The target was a YCII-related domain-containing protein from Actinomycetes.

Target sequence: MRMAYFAVQYVYSSDAELVARVRPEHRVYLRSLVEAGSLKASGPYVGADRDSALLIFSADNVDQVRALVADDPMSVNDVLDSLTITEWNPLLGVFAS

Starting nanobody, numbered sequentially along the chain: QVKLEESGGGLVQAGGSLRLSCAASERTLSTYTMAWFRQAPGAEREFVAVIRGRSGKTYYADSVKGRFTISRDNAKVTVYLQMNNLKREDTAVYFCAVQLDPVRFRNPEKYDYWGQGTQVTVSS

Folding the sequences together gives this model.
Amino acid sequence: MRMAYFAVQYVYSSDAELVARVRPEHRVYLRSLVEAGSLKASGPYVGADRDSALLIFSADNVDQVRALVADDPMSVNDVLDSLTITEWNPLLGVFAS
Amino acid sequence: QVKLEESGGGLVQAGGSLRLSCAASERTLSTYTMAWFRQAPGAEREFVAVIRGRSGKTYYADSVKGRFTISRDNAKVTVYLQMNNLKREDTAVYFCAVQLDPVRFRNPEKYDYWGQGTQVTVSS
Repeated sequence: MRMAYFAVQYVYSSDAELVARVRPEHRVYLRSLVEAGSLKASGPYVGADRDSALLIFSADNVDQVRALVADDPMSVNDVLDSLTITEWNPLLGVFAS
Repeated sequence: QVKLEESGGGLVQAGGSLRLSCAASERTLSTYTMAWFRQAPGAEREFVAVIRGRSGKTYYADSVKGRFTISRDNAKVTVYLQMNNLKREDTAVYFCAVQLDPVRFRNPEKYDYWGQGTQVTVSS
């Protein structure tokens, strides 16, 4: 099996109340992905201009990542303003093998 | 690369019903967000209905809620729009669209693939 890593960036809606209402369910979903092995890391950026986050996925291809994001409560409730998915090759560090 | 083909449009009397179909050329798109938009003469494209990713959750424009139903047949890679109790203001070209990056599903600029459109005309 040849899995790849994907760096995914979320930029959240400026409607902070809506984002806050969705966040608990979103975190439950993300924990399920961690348990399944498809999400390796996730966290908000600190000090960024916009409310935003980095997620590191392990998946077969970009379409699989898109499907996982599409089921995220943040996407389902339309609180993502933008999304960037970039295949990432972790040559050095804790993800390298 | 992906072709979307709408069908089922036509002329119908007010109060009548139509069912639109949208067939996709590739099966992987059936797990993405698929939506219907419409465009009346001289107007901008407006959101009608969406069915989301693998979850299958649906959302509707207020103007069609309770009258229109979006559904999906995963076995055929087809999305449907059942339109009931049609009104003159529903007259438009209806477009099927697919969104790869699942963000801002009401915004037509966030959709990647579009069908050619099918005309729906509601007569009084």

All structures were computed, and every effect on binding was judged from a predicted interface rather than measured.

The Y32F/P102Q/R104M/F105Y candidate showed sharply reduced predicted binding. In the starting design, which served as the template, CDR1 residue Y32 hydrogen-bonded to target D63. In CDR3, P102 rested against target V69, A70 and L83, R104 formed a salt bridge with target D81, and F105 lay against target D78. The candidate could not be placed reliably on the target. Losing a hydroxyl, a rigid ring and a positive charge could each have contributed.

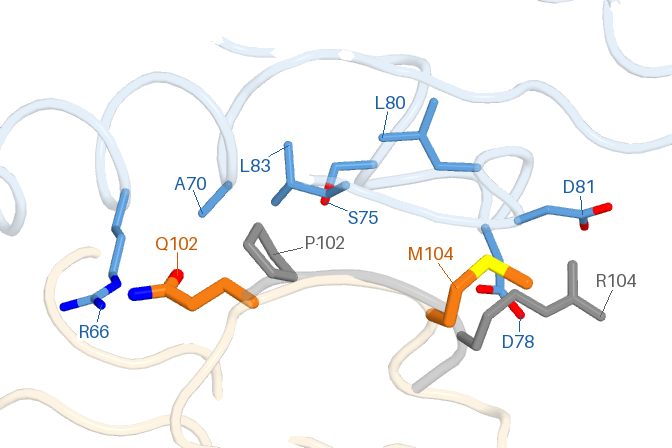
R104M and P102Q near target A70, S75, D78, D81 and L83, with old side chains in gray, new ones in orange and target residues in blue. The close-ups each come from a single predicted structure, whose polar contacts are dashed; the text goes by what most predictions agree on, which may be fewer bonds.

Introducing Y32G and L100P was predicted to lower binding greatly, and no dependable pose emerged. Glycine removed the ring and hydroxyl that had met target D63. CDR3 residue L100 had only grazed target R66, but proline restricts the backbone and may have distorted the loop.

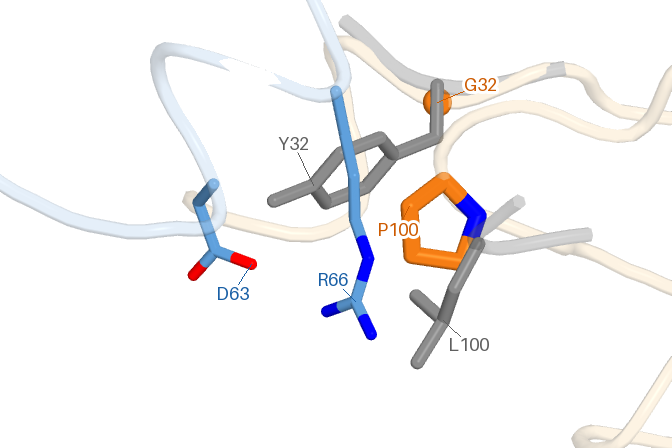
Y32G and L100P laid onto the template's pose, with target D63 and R66.

Carrying D101Y, the binder was expected to bind worse than the template. D101 in CDR3 had formed a salt bridge with target R66, on a helix, while touching target L83, on a strand. The model left the candidate's placement uncertain, but a bulky aromatic ring plausibly fitted poorly where a short polar side chain had been.

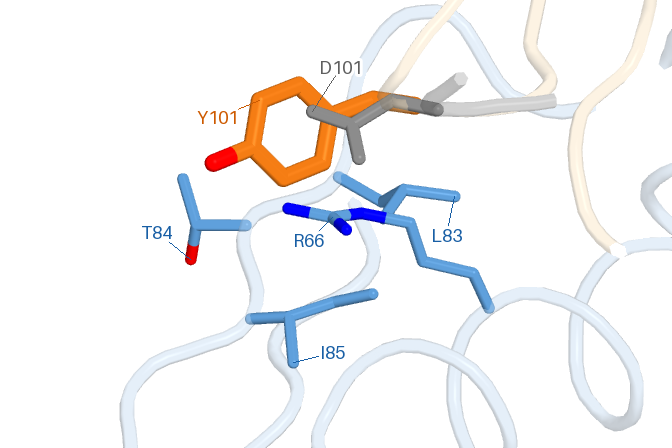
D101Y beside target R66, L83 and I85.

Against the template, the R52M/K57Y/D101G/R104N candidate lost heavily on predicted affinity. R52 in CDR2 had hydrogen-bonded to both the side chain and backbone of target S75, which methionine could not reproduce, while K57 had no lasting contact. The two CDR3 mutations removed the charges paired with target R66 and D81. No convincing complex was found, and the loss could not be assigned to one mutation.

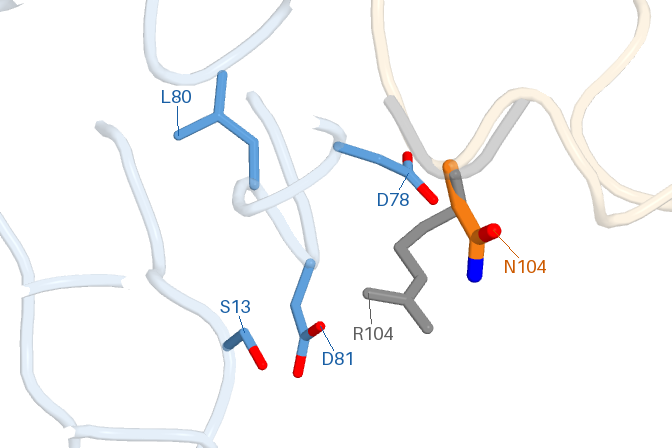
R104N laid onto the template's pose, near target S13, D78, L80 and D81.

The G53R/D101N/P102F/R104N candidate showed much weaker predicted binding and had no reliable pose. G53 in CDR2 had brushed target A70, and P102 sat against the same helix, so large side chains at either position may have crowded it. The asparagines also replaced the charged partners of target R66 and D81, and the four effects could not be separated.

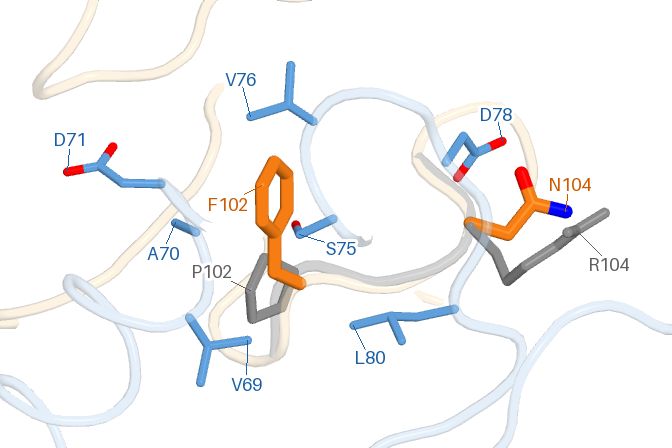
P102F and R104N laid onto the template's pose, near target V69, A70, S75 and D78.

Introducing R104E alone was predicted to lower binding. R104 had paired with D81 and hydrogen-bonded through its backbone to D78, both target aspartates. The candidate's contacts could not be established, but placing another negative charge beside this acidic patch probably traded attraction for repulsion.

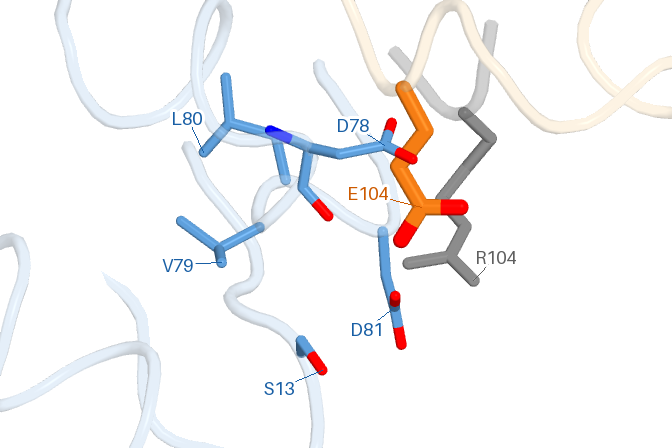
R104E near target D78, L80 and D81.

Carrying G53W, K57F, V103G and R104N, the binder was expected to bind far worse than the template. V103 in CDR3 had packed against target L80, S82 and L83, and glycine left no side chain to do so. The arginine facing target D81 was also gone, and CDR2 gained two bulky rings where contact had been minimal. With no trustworthy pose, the cause remained open.

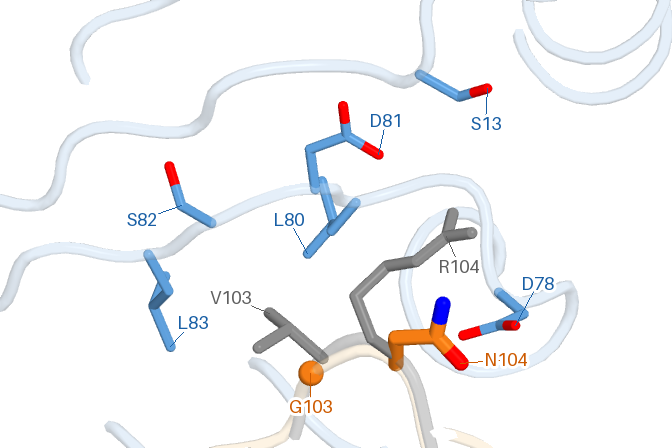
R104N and V103G laid onto the template's pose, near target L80, D81, S82 and L83.

Against the template, the P102V/V103S/R104N/R106H candidate lost by a wide margin on predicted affinity and did not dock convincingly. Valine lacked the backbone constraint of P102, and serine offered the target's leucines less nonpolar surface than V103. Asparagine and a mostly neutral histidine were unlikely to replace the salt bridges from R104 to target D81 and from R106 to target D78.

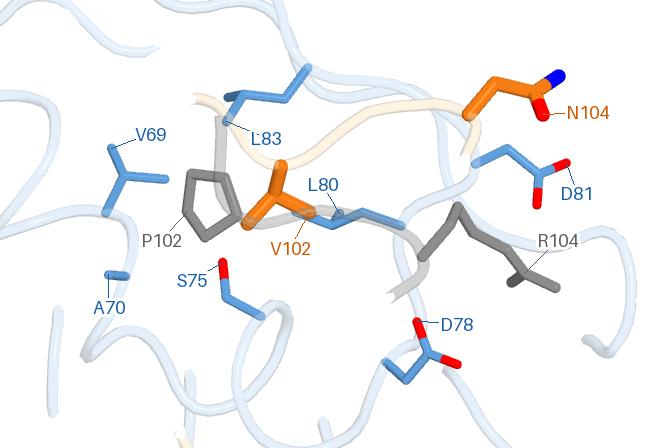
P102V and R104N near target V69, A70, D78, D81 and L83.

The L100I/V103I/F105Y/K110N candidate showed improved predicted binding and became the template. I100 packed against target R66, which leucine had only grazed. I103 kept valine's contacts with target L80, S82 and L83 and also reached D81. Y105 met target D78 as phenylalanine had, and N110 gave up a faint contact with target D81.

Elsewhere, binder T31 gained contact with target A67, while Y32 stopped packing on target D63. R104 exchanged its backbone hydrogen bond to target D78 for one with the backbone of target L80, and also packed against that residue. A snugger CDR3 fit may explain the gain, though no mutation could be credited alone.

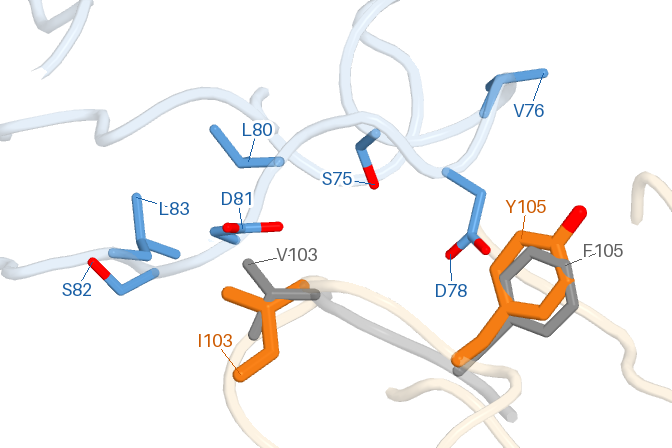
V103I and F105Y near target D78, L80, D81, S82 and L83.

Introducing L29G and K57D was predicted to raise binding, and both were carried into the template. Position 29 in CDR1 had no stable contact before or after. K57 had by then been resting on target V76, a contact that aspartate dropped. Binder R54 shifted from target A67 to A70 and R104 reached target S13, while Y59 lost its packing on target V76 and I103 on target D81. These contacts did not clearly explain the gain, which may have been indirect.

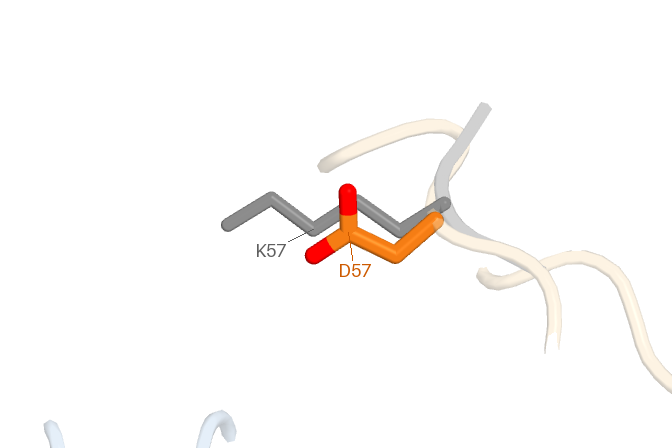
K57D with the old binder laid onto the new pose, and no target residue close enough to be drawn.

Carrying R54H, I100L, D101Q and P102G, the binder was expected to bind much worse than the template. R54 in CDR2 had formed a salt bridge with target D71, which histidine was poorly suited to keep. The other mutations altered three consecutive residues facing target R66, V69, A70 and L83, with glycine probably loosening the turn held by proline. The candidate's placement was unreliable.

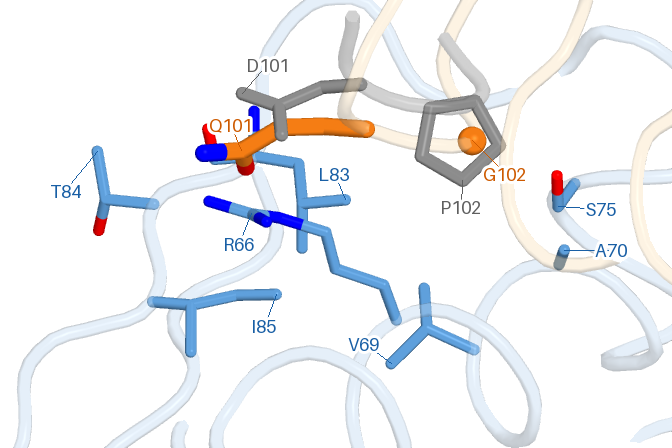
P102G and D101Q near target R66, V69, A70 and L83.

Against the template, the R52D/I100F/P102L/R104Y candidate lost badly on predicted affinity, with no credible pose. R104 now had salt bridges to target D78 and D81 and a hydrogen bond to target S13, a network that tyrosine was unlikely to sustain. Aspartate could hardly replace R52's bonds to target S75, and the larger residues at 100 and 102 may have crowded the target helix.

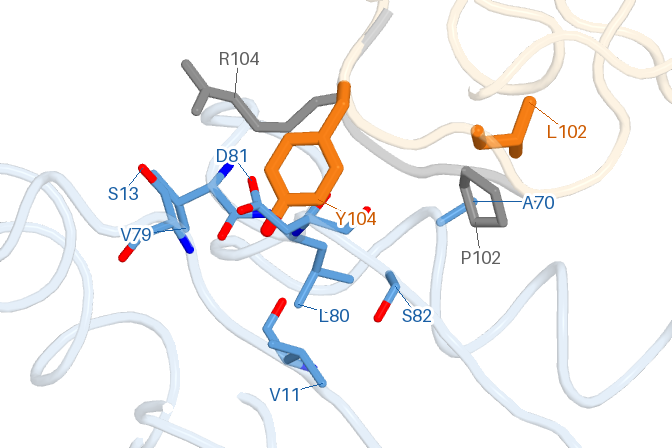
R104Y and P102L laid onto the template's pose, near target S13, A70, L80 and D81.

The R54D/Y105I candidate showed greatly reduced predicted binding. R54D put a negative charge where arginine had paired with target D71, and Y105I replaced the flat ring lying against target D78 with a branched side chain. Either could have been responsible, and no firm pose was available to distinguish them.

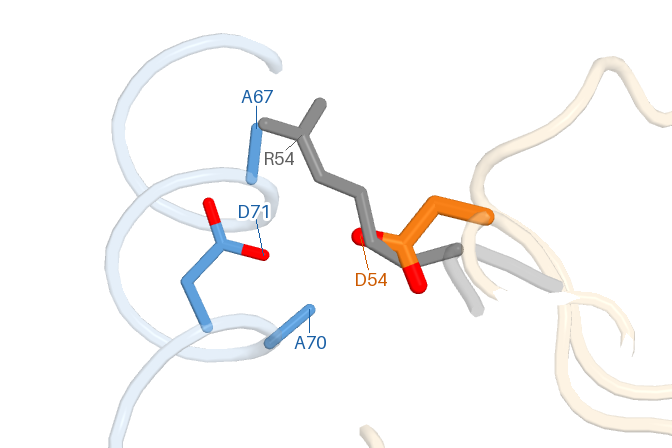
R54D laid onto the template's pose, near target A67, A70 and D71.

Introducing R104N alone was predicted to lower binding sharply, leaving no well-defined complex. Arginine had stretched along target residues D78 to D81 and reached target S13. Asparagine, being short and neutral, presumably could neither span that surface nor pair with its aspartates. This mutation may also have accounted for much of the loss in earlier candidates that contained it.

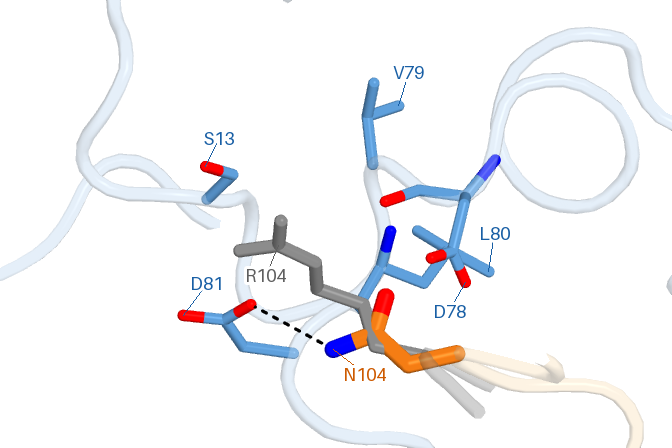
R104N near target S13, D78, V79, L80 and D81.

Carrying T31I, R54K, Y105V and N110L, the binder was expected to bind far worse than the template, and its position was unresolved. T31 in CDR1 had packed against target R66 and A67, whereas N110 only skimmed target D81. Lysine kept the charge facing target D71 but not arginine's geometry. Valine removed the ring at 105, as isoleucine had, although that shared feature did not establish the cause.

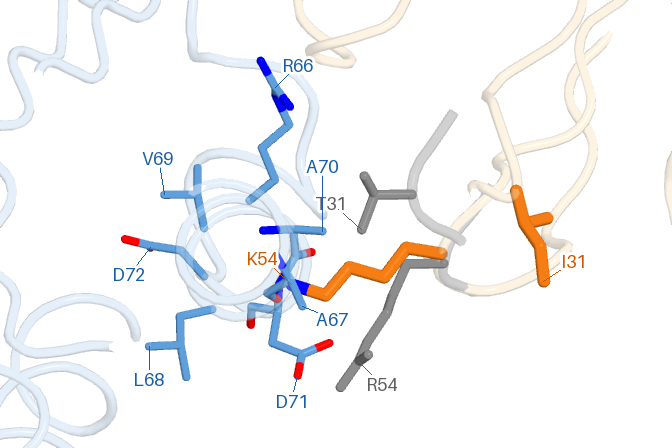
R54K and T31I laid onto the template's pose, near target R66, A67, A70 and D71.

Against the template, the Y59W/D101K candidate lost substantially on predicted affinity. Y59 in CDR2 had made only a glancing contact with target V76. D101K placed a long, positive side chain opposite target R66, making repulsion a plausible cause. The pose was uncertain, and a cost from the tryptophan could not be excluded.

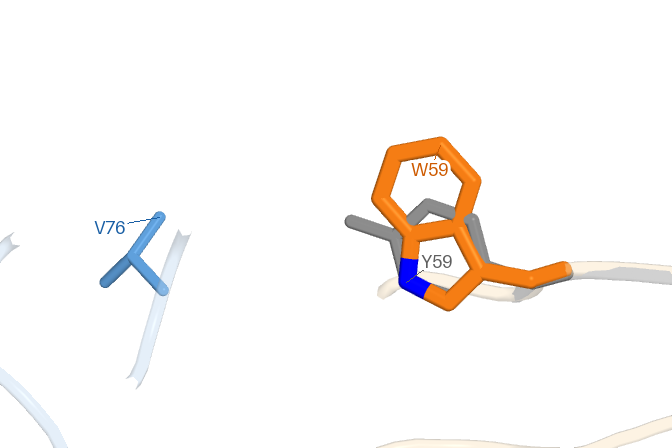
Y59W laid onto the template's pose, beside target V76.

The D101N candidate showed improved predicted binding and replaced the template. Asparagine exchanged the salt bridge to target R66 for a hydrogen bond, kept the packing on target L83 and added a hydrogen bond to that residue's backbone. Its amide can donate as well as accept, which probably let it link the target's helix and strand without added bulk. The earlier loss with D101N therefore likely came from the accompanying mutations.

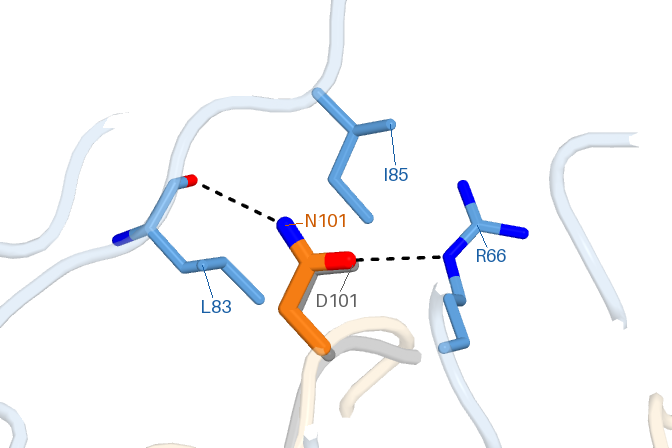
D101N near target R66, L83 and I85.

Introducing Y105F was predicted to leave binding about the same, and the template kept tyrosine. Phenylalanine still packed against target D78, although the hydrogen bond from the binder's backbone to that residue was no longer seen. The hydroxyl thus appeared dispensable.

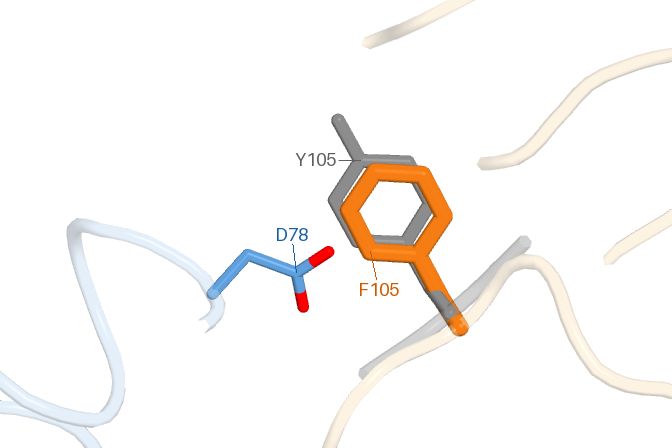
Y105F beside target D78.

The best design carried L29G, K57D, L100I, D101N, V103I, F105Y and K110N. Its interface was modelled with confidence, and it was predicted to bind far better than the starting nanobody.

Final sequence: QVKLEESGGGLVQAGGSLRLSCAASERTGSTYTMAWFRQAPGAEREFVAVIRGRSGDTYYADSVKGRFTISRDNAKVTVYLQMNNLKREDTAVYFCAVQINPIRYRNPENYDYWGQGTQVTVSS

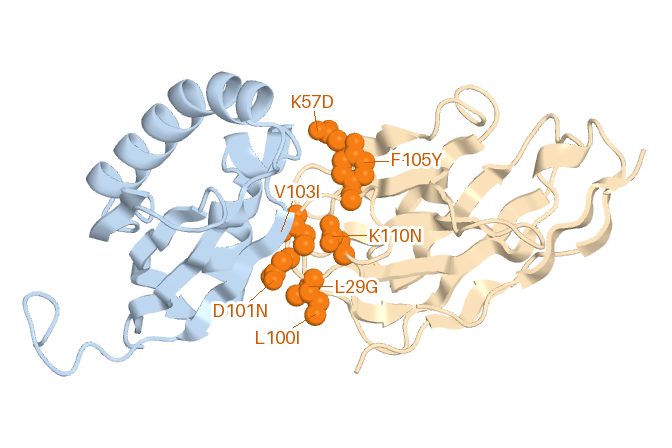
The final complex, with the target in pale blue, the binder in pale orange and side chains that differ from the start as orange spheres.

Overall, the predictions favored an interface carried by CDR3 positions 100 to 105. The clearest preferences were for arginine at 104, facing target D78 and D81, and a short polar residue at 101, best of all asparagine, between target R66 and L83. The best designs also had proline at 102 against target V69, A70 and L83, isoleucines at 100 and 103 against target R66 and L80/L83 respectively, and an aromatic ring at 105 against target D78. Support came from binder T31 on target R66 and A67, R52 on target S75, and R54 on target D71.

The predictions argued against a short neutral or acidic residue at 104 and against tyrosine at 101. Candidates that replaced P102, R52 or R54, shrank 103, put lysine at 101 or removed the ring at 105 also fared poorly, though those mutations were only tried in combination.